Mutating a minibinder against the ribonuclease P protein component

The target is the ribonuclease P protein component from Actinomycetota: MIGRLGTRGDFDALRRHGQRARSGPLQLQFLASVSTPRSTRVGYAIGRSVGNAVIRNRTRRRLRSIMTDLSSSESLLPCGDYLIRVQPAASQATFTELKDWTQTMLSDLKARS

The starting binder is: EINLEEYEYYDVYPEEPGEPHPWSVLVFEDDPEREGRYKRFAKAFGDTPEEAIAAAEAILKAQQ

Backbone model:
Amino acid sequence: MIGRLGTRGDFDALRRHGQRARSGPLQLQFLASVSTPRSTRVGYAIGRSVGNAVIRNRTRRRLRSIMTDLSSSESLLPCGDYLIRVQPAASQATFTELKDWTQTMLSDLKARS
Amino acid sequence: EINLEEYEYYDVYPEEPGEPHPWSVLVFEDDPEREGRYKRFAKAFGDTPEEAIAAAEAILKAQQ
Repeated sequence: MIGRLGTRGDFDALRRHGQRARSGPLQLQFLASVSTPRSTRVGYAIGRSVGNAVIRNRTRRRLRSIMTDLSSSESLLPCGDYLIRVQPAASQATFTELKDWTQTMLSDLKARS
Repeated sequence: EINLEEYEYYDVYPEEPGEPHPWSVLVFEDDPEREGRYKRFAKAFGDTPEEAIAAAEAILKAQQ
């Protein structure tokens, strides 16, 4: 089960100590969970220039679905905190494009660890 | 005076089913002079969008 980032401290820790990756209009920050029990939490920061509320909510739901599917395996989605930032070019993205960009970023993070 | 509409990252959205509060606000401004820092940041919740917005405004006001 994926939780959500809750506090400013969670966002600060990601910003200061997280690993970063970028693919297309997406940016990803990741900070691995070192505590037990291990958990995964995801946040989505979607810029207003991406679109109106309908477009932003749809984008959030699609990314959440992608992350939830990946969370079935720790090898696909390592436990930890994630923040996905979404830039304006994502407003026209298909679900497949969002999925491909997300998987590319995760692959890049794994290659560097 | 807080004007949330001036923030590029300002989002009022419904939470997933099962969450304690149905509405969330995330609003922040990156610090252009300190990489890795937020200049202003609020994440808040509410039973209505208006309550979540008011909570976020209070947090940001305390940072001024």

All structures and binding effects here are computed predictions, not experimental measurements.

Is p.Glu8Asp+p.Glu15Gln+p.Glu16Asn predicted to strengthen or weaken binding? Binder Glu8 touches target Gly47 and hydrogen-bonds to Arg48 and Ser49, while binder Glu15 and Glu16 form salt bridges with target Arg4 and Arg64, respectively.

Result: Predicted to weaken it greatly, with no reliable placement on the target. Shortening a hydrogen-bonding side chain while removing negative charges probably suits this arginine-rich surface poorly.

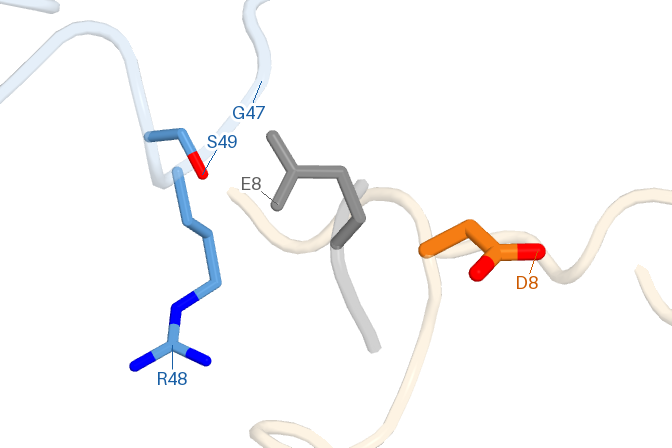
p.Glu8Asp is overlaid on the earlier pose, with the old side chain gray, the new one orange, and target Gly47, Arg48 and Ser49 blue. These views use one predicted model apiece and draw its polar contacts as dashes; some don't hold up in repeat predictions, and the text doesn't count them.

Is p.Tyr10Trp+p.Glu16Gln+p.Asp30Asn likely to harm binding? Binder Tyr10 rests against target Arg48, Glu16 pairs with target Arg64, and Asp30 forms salt bridges with target Arg15 and Arg85.

Result: Yes, it is predicted to be very harmful, and no convincing complex forms. Lost charge pairing is a plausible cause, though the larger ring may contribute.

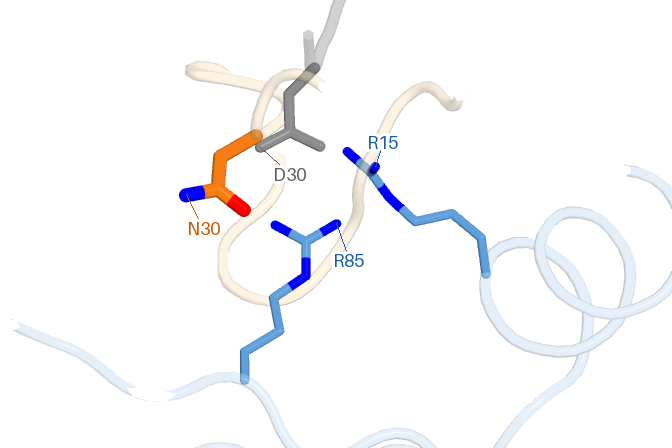
p.Asp30Asn is overlaid on the earlier pose beside target Arg15 and Arg85.

Does p.Tyr38Trp weaken or strengthen predicted binding? Tyr38, in a binder loop, lies against target Phe11 and Arg15.

Result: Weakens it sharply. Tryptophan keeps those neighbors and reaches target Asp12, but binder Tyr10 loses target Arg48 and binder Lys43 loses target Gly6. The extra bulk may shift how the binder sits.

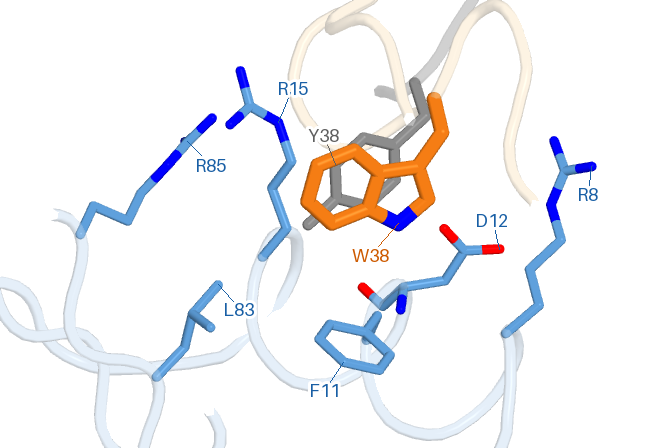
p.Tyr38Trp is shown with target Phe11, Asp12 and Arg15.

Does p.Glu6Trp+p.Tyr7Gln+p.Glu15Asp enhance modelled binding? Binder loop residues Glu6 and Tyr7 only graze target Arg48, while Glu15 pairs with target Arg4.

Result: No, modelled binding falls steeply, and the binder's position is uncertain. The old contacts do not explain this, since aspartate keeps the charge and the other positions contribute little contact.

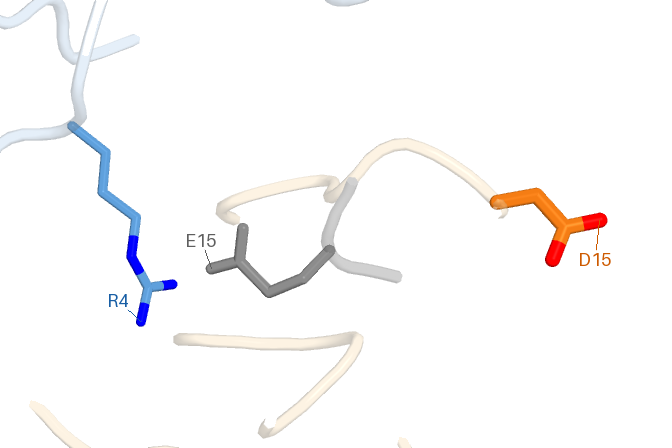
p.Glu15Asp is superimposed on the earlier pose near target Arg4.

Is p.Glu8Lys+p.Tyr10Asn+p.Asp30Pro expected to outperform the running best? Binder Glu8 hydrogen-bonds to target Arg48 and Ser49, Tyr10 touches that arginine, and Asp30 pairs with target Arg15 and Arg85.

Result: No, it is expected to fall far short, with no dependable docking. Lysine may be repelled by the target's arginines, and proline removes an acid while possibly distorting the binder's second strand.

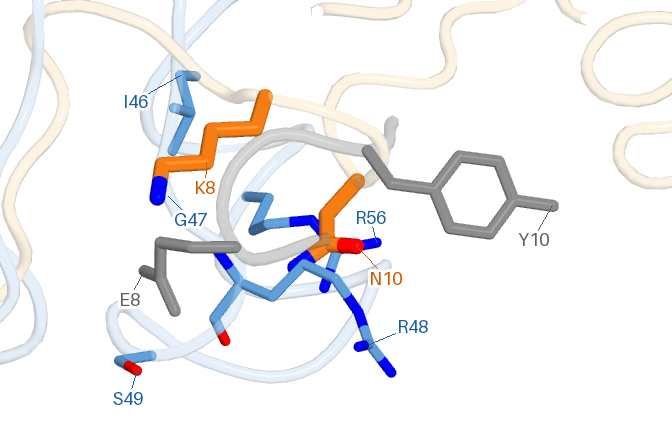
p.Glu8Lys+p.Tyr10Asn is overlaid on the earlier pose near target Gly47, Arg48 and Ser49.

What happens to predicted binding with p.Asp30Gln alone? Binder Asp30 pairs with target Arg15 and Arg85.

Result: Predicted binding gets much weaker. Glutamine hydrogen-bonds to target Arg15, but the salt bridges vanish. Binder Glu8 now pairs with target Arg85 and gives up its bonds to the target's Arg48 backbone. A neutral amide apparently cannot replace this acid.

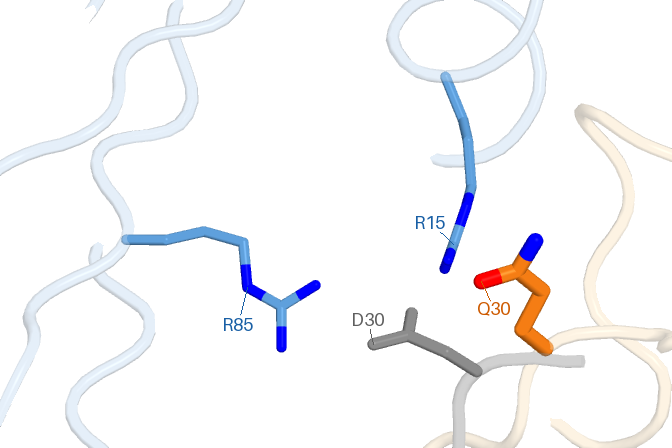
p.Asp30Gln is shown with target Arg15 and Arg85.

Is p.Gly36Arg predicted to strengthen or weaken binding? Gly36, in a binder loop, makes only marginal contact with target Arg15 and Arg16.

Result: Predicted to strengthen it, and this variant becomes the running best. The arginine hydrogen-bonds to the target backbone at Arg16 and Gly18 and lies against target Arg16 and Arg20. These new contacts seem to outweigh the nearby positive charge of Arg20.

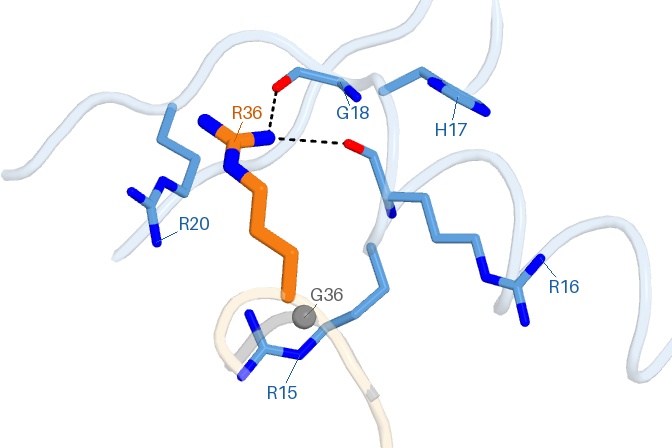
p.Gly36Arg is shown with target Arg16, Gly18 and Arg20.

Is p.Asp30Tyr likely to harm binding? In the running best, binder Asp30 still pairs with target Arg15 and Arg85.

Result: Yes, the predicted harm is large, and no trustworthy bound arrangement emerges. As with glutamine, the missing charge is a likely cause, perhaps compounded by bulk.

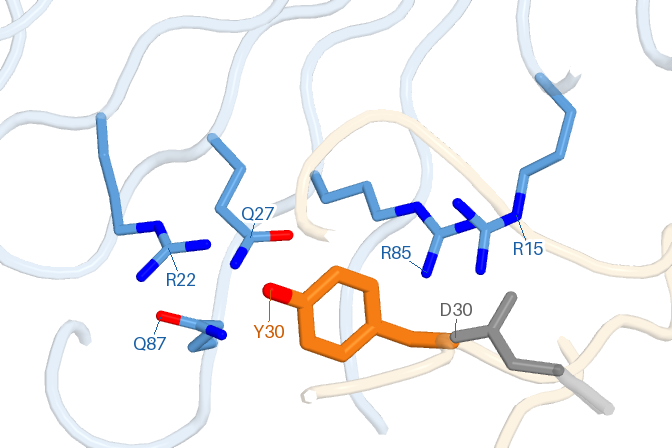
p.Asp30Tyr is laid onto the earlier pose near target Arg15 and Arg85.

Does p.Tyr13Trp+p.Glu15Asp+p.Lys43Arg weaken or strengthen computed binding? Binder strand residues Tyr13 and Lys43 touch target Arg60 and Phe11, respectively, and binder Glu15 pairs with target Arg4.

Result: Strengthens it, and all three mutations join the running best. Each keeps its partner, and binder Arg43 adds a hydrogen bond to the target's Leu5 backbone despite approaching the positive Arg4. Binder Phe45 also gains contact with target Gly6. The new bond and broader tryptophan ring may both help, but neither is tested alone.

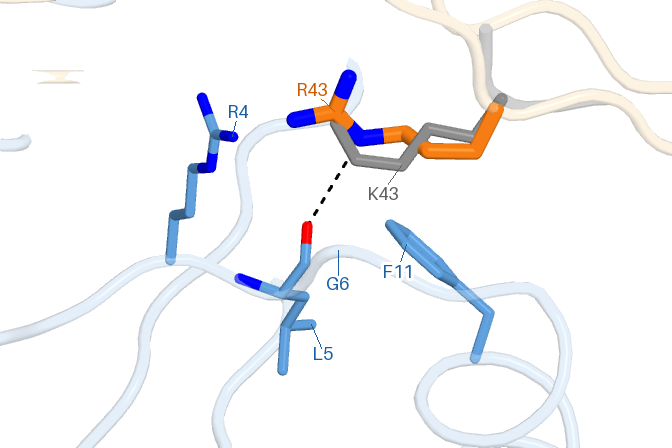
p.Lys43Arg is shown with target Arg4, Leu5, Gly6 and Phe11.

Does p.Trp13Glu+p.Ser24Trp+p.Tyr38Trp enhance predicted binding? Binder Trp13 lies against target Arg60, Ser24 brushes target Arg4, and Tyr38 contacts target Phe11 and Arg15.

Result: No, predicted binding drops heavily, and the binder cannot be placed reliably. Tryptophan at position 38 is already unfavorable alone, and losing the ring at 13 may add to the cost.

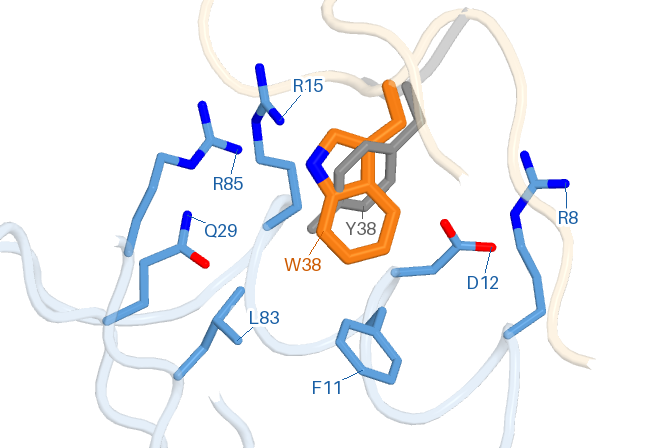
p.Tyr38Trp is overlaid on the earlier pose near target Phe11, Asp12 and Arg15.

Is p.Phe28His expected to outperform the running best? Phe28, on the binder's second strand, sits against target Ala45 and Arg85.

Result: No, it is expected to do far worse, leaving the bound geometry uncertain. The smaller, more polar histidine probably covers the alanine's methyl group and the arginine's flank less well.

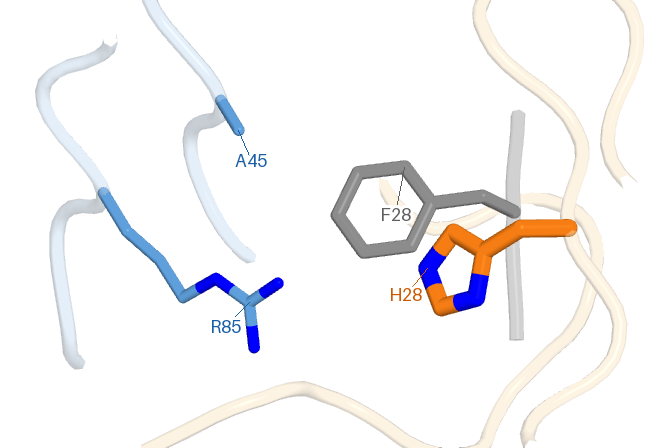
p.Phe28His is superimposed on the earlier pose beside target Ala45 and Arg85.

What happens to modelled binding with p.Tyr10Lys+p.Asp11Glu+p.Gln63His? On the binder's first strand, Tyr10 touches target Arg48 and Asp11 forms salt bridges with target Arg56 and Arg60. Gln63, in the binder's helix, hardly reaches target Arg8.

Result: Modelled binding gets much weaker, with no credible complex. Lysine puts a positive charge near an arginine, and the longer glutamate may misalign the salt bridges.

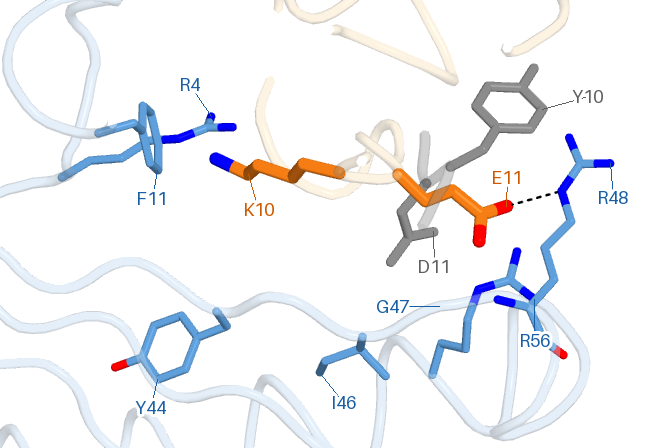
p.Tyr10Lys+p.Asp11Glu is shown with target Ile46, Arg48 and Arg56.

Is p.Tyr7Gln+p.Asp11Val+p.Glu19Leu predicted to strengthen or weaken binding? Binder Tyr7 grazes target Arg48, Asp11 pairs with target Arg56 and Arg60, and loop residue Glu19 pairs with target Arg4.

Result: Predicted to weaken it severely, with no well-defined docking. Valine and leucine cannot form the acids' salt bridges, which probably contributes.

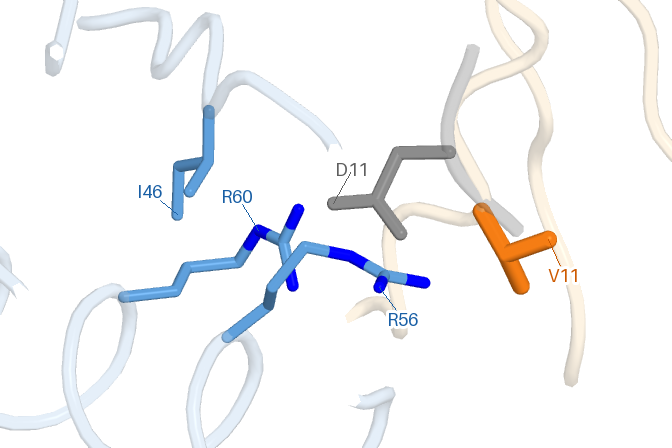
p.Asp11Val is laid onto the earlier pose near target Ile46, Arg56 and Arg60.

Is p.Glu35Tyr likely to harm binding? Binder loop residue Glu35 forms a salt bridge with target Arg20, and its backbone hydrogen-bonds to target Arg15.

Result: Yes, it is predicted to be very harmful. Tyrosine finds no lasting partner, and binder Glu8 loses side-chain bonds to the target backbone at Arg48 and Ser49. The salt bridge may help seat the whole binder.

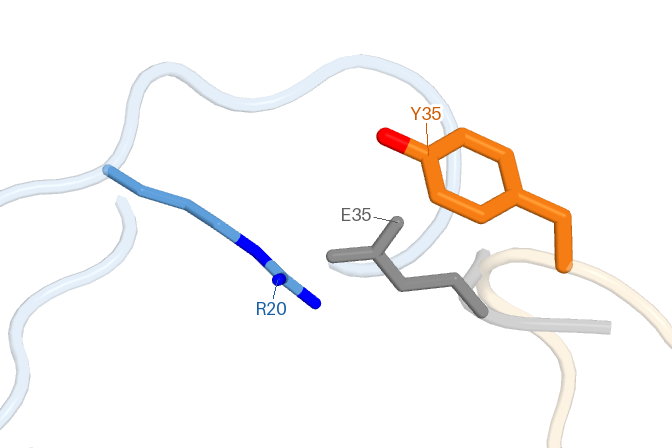
p.Glu35Tyr is shown with target Arg20.

Does p.Glu6Asp+p.Tyr7Phe+p.Tyr9Asn weaken or strengthen computed binding? Binder Glu6 and Tyr7 skim target Arg48, while Tyr9, in the same loop, lies against target Ala45, Ile46, Gly47 and Arg85.

Result: Strengthens it, and all three mutations are carried forward. Binder Asp6 and Phe7 stay peripheral, Asn9 only brushes target Gly47 and Arg85, and binder Glu8 shifts its packing from target Gly47 to Ser49. These contacts do not readily explain the gain.

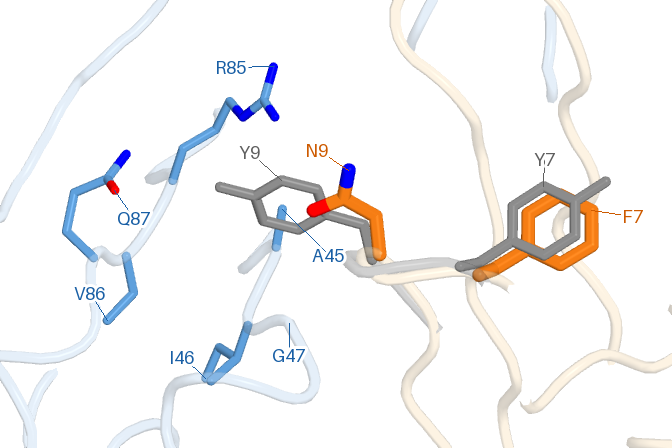
p.Tyr7Phe+p.Tyr9Asn is shown with target Ala45, Ile46, Gly47 and Arg85.

Does p.Tyr10Gln+p.Asp11Trp+p.Tyr38Arg enhance predicted binding? Binder Tyr10 touches target Arg48, Asp11 pairs with target Arg56 and Arg60, and Tyr38 rests against target Phe11 and Arg15.

Result: No, predicted binding is greatly reduced, with no reliable placement. Losing an acid and adding an arginine probably works against this positive surface, as may losing the tyrosine rings.

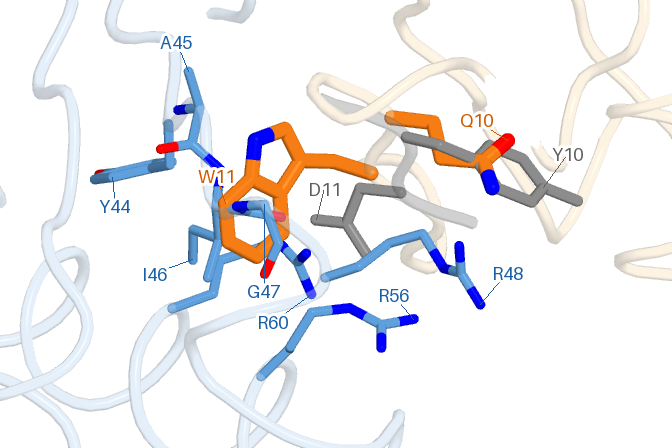
p.Tyr10Gln+p.Asp11Trp is overlaid on the earlier pose near target Arg48, Arg56 and Arg60.

Is p.Asp30Glu+p.Arg36Gly+p.Arg37Tyr expected to outperform the running best? Binder Asp30 pairs with target Arg15 and Arg85, and Arg36 bonds to the target backbone at Arg15, Arg16 and Gly18. Binder Arg37 touches target Arg16, and its backbone bonds to target Arg15.

Result: No, it is expected to do much worse. Binder Glu30 keeps the salt bridges, but Gly36 and Tyr37 lack the hydrogen bonds, and binder Glu5 and Glu8 lose backbone bonds to target Arg48. Undoing the favorable Arg36 plausibly explains part of the loss.

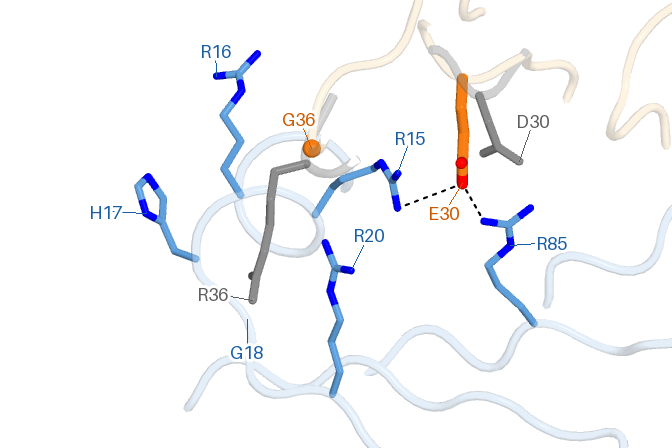
p.Asp30Glu+p.Arg36Gly is shown with target Arg15, Arg16, Gly18 and Arg85.

What happens to computed binding with p.Phe7His+p.Asp11Glu+p.Phe45Leu? Binder Phe7 grazes target Arg48, Asp11 pairs with target Arg56 and Arg60, and Phe45, on the binder's third strand, covers target Arg4 and Gly6.

Result: Computed binding gets far weaker, and no convincing complex forms. Both variants with glutamate at binder position 11 fare poorly, suggesting that length matters there, though each carries other mutations.

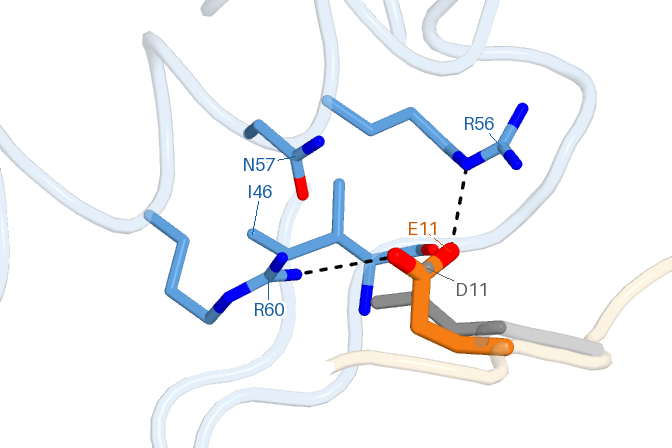
p.Asp11Glu is shown with target Arg56, Asn57 and Arg60.

Which design is best overall? It carries p.Glu6Asp+p.Tyr7Phe+p.Tyr9Asn+p.Tyr13Trp+p.Glu15Asp+p.Gly36Arg+p.Lys43Arg and is predicted to bind far better than the start, with a confidently modelled interface.

Its sequence is: EINLEDFENYDVWPDEPGEPHPWSVLVFEDDPERERRYKRFARAFGDTPEEAIAAAEAILKAQQ

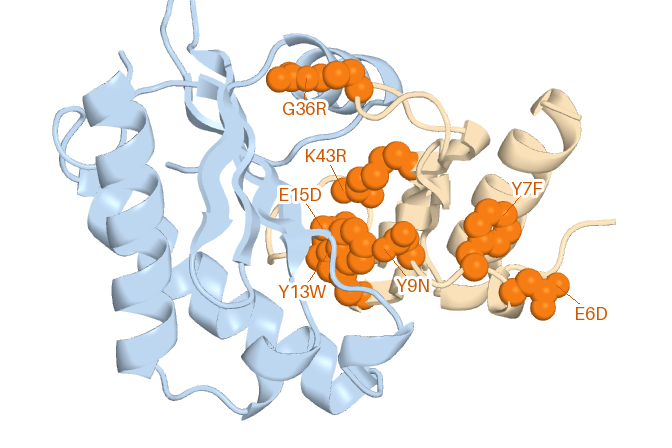
The final complex shows the target in pale blue, the binder in pale orange and the changed side chains as orange spheres.

What does this target want from a binder? The predictions favor acids facing its arginines. The clearest cases are binder Asp30, against target Arg15 and Arg85, and binder Glu35, against target Arg20. Binder Glu5, Asp11, Asp15, Glu16 and Glu19 also form salt bridges, though none is tested alone.

They also favor hydrogen bonds to the target's backbone, supplied by binder Glu8, Arg36 and Arg43, so a well-placed arginine can suit even this positive surface. For packing, they favor phenylalanine at binder position 28 and tyrosine at 38, alongside rings at 10, 13, 41 and 45 that lie against target arginines, and Leu26 against target Phe11 and Ala45.

The predictions argue against neutralizing the paired acids, putting histidine at binder position 28 or enlarging the ring at 38. Less certainly, they disfavor lengthening binder Asp11 or replacing Glu8 or Tyr10.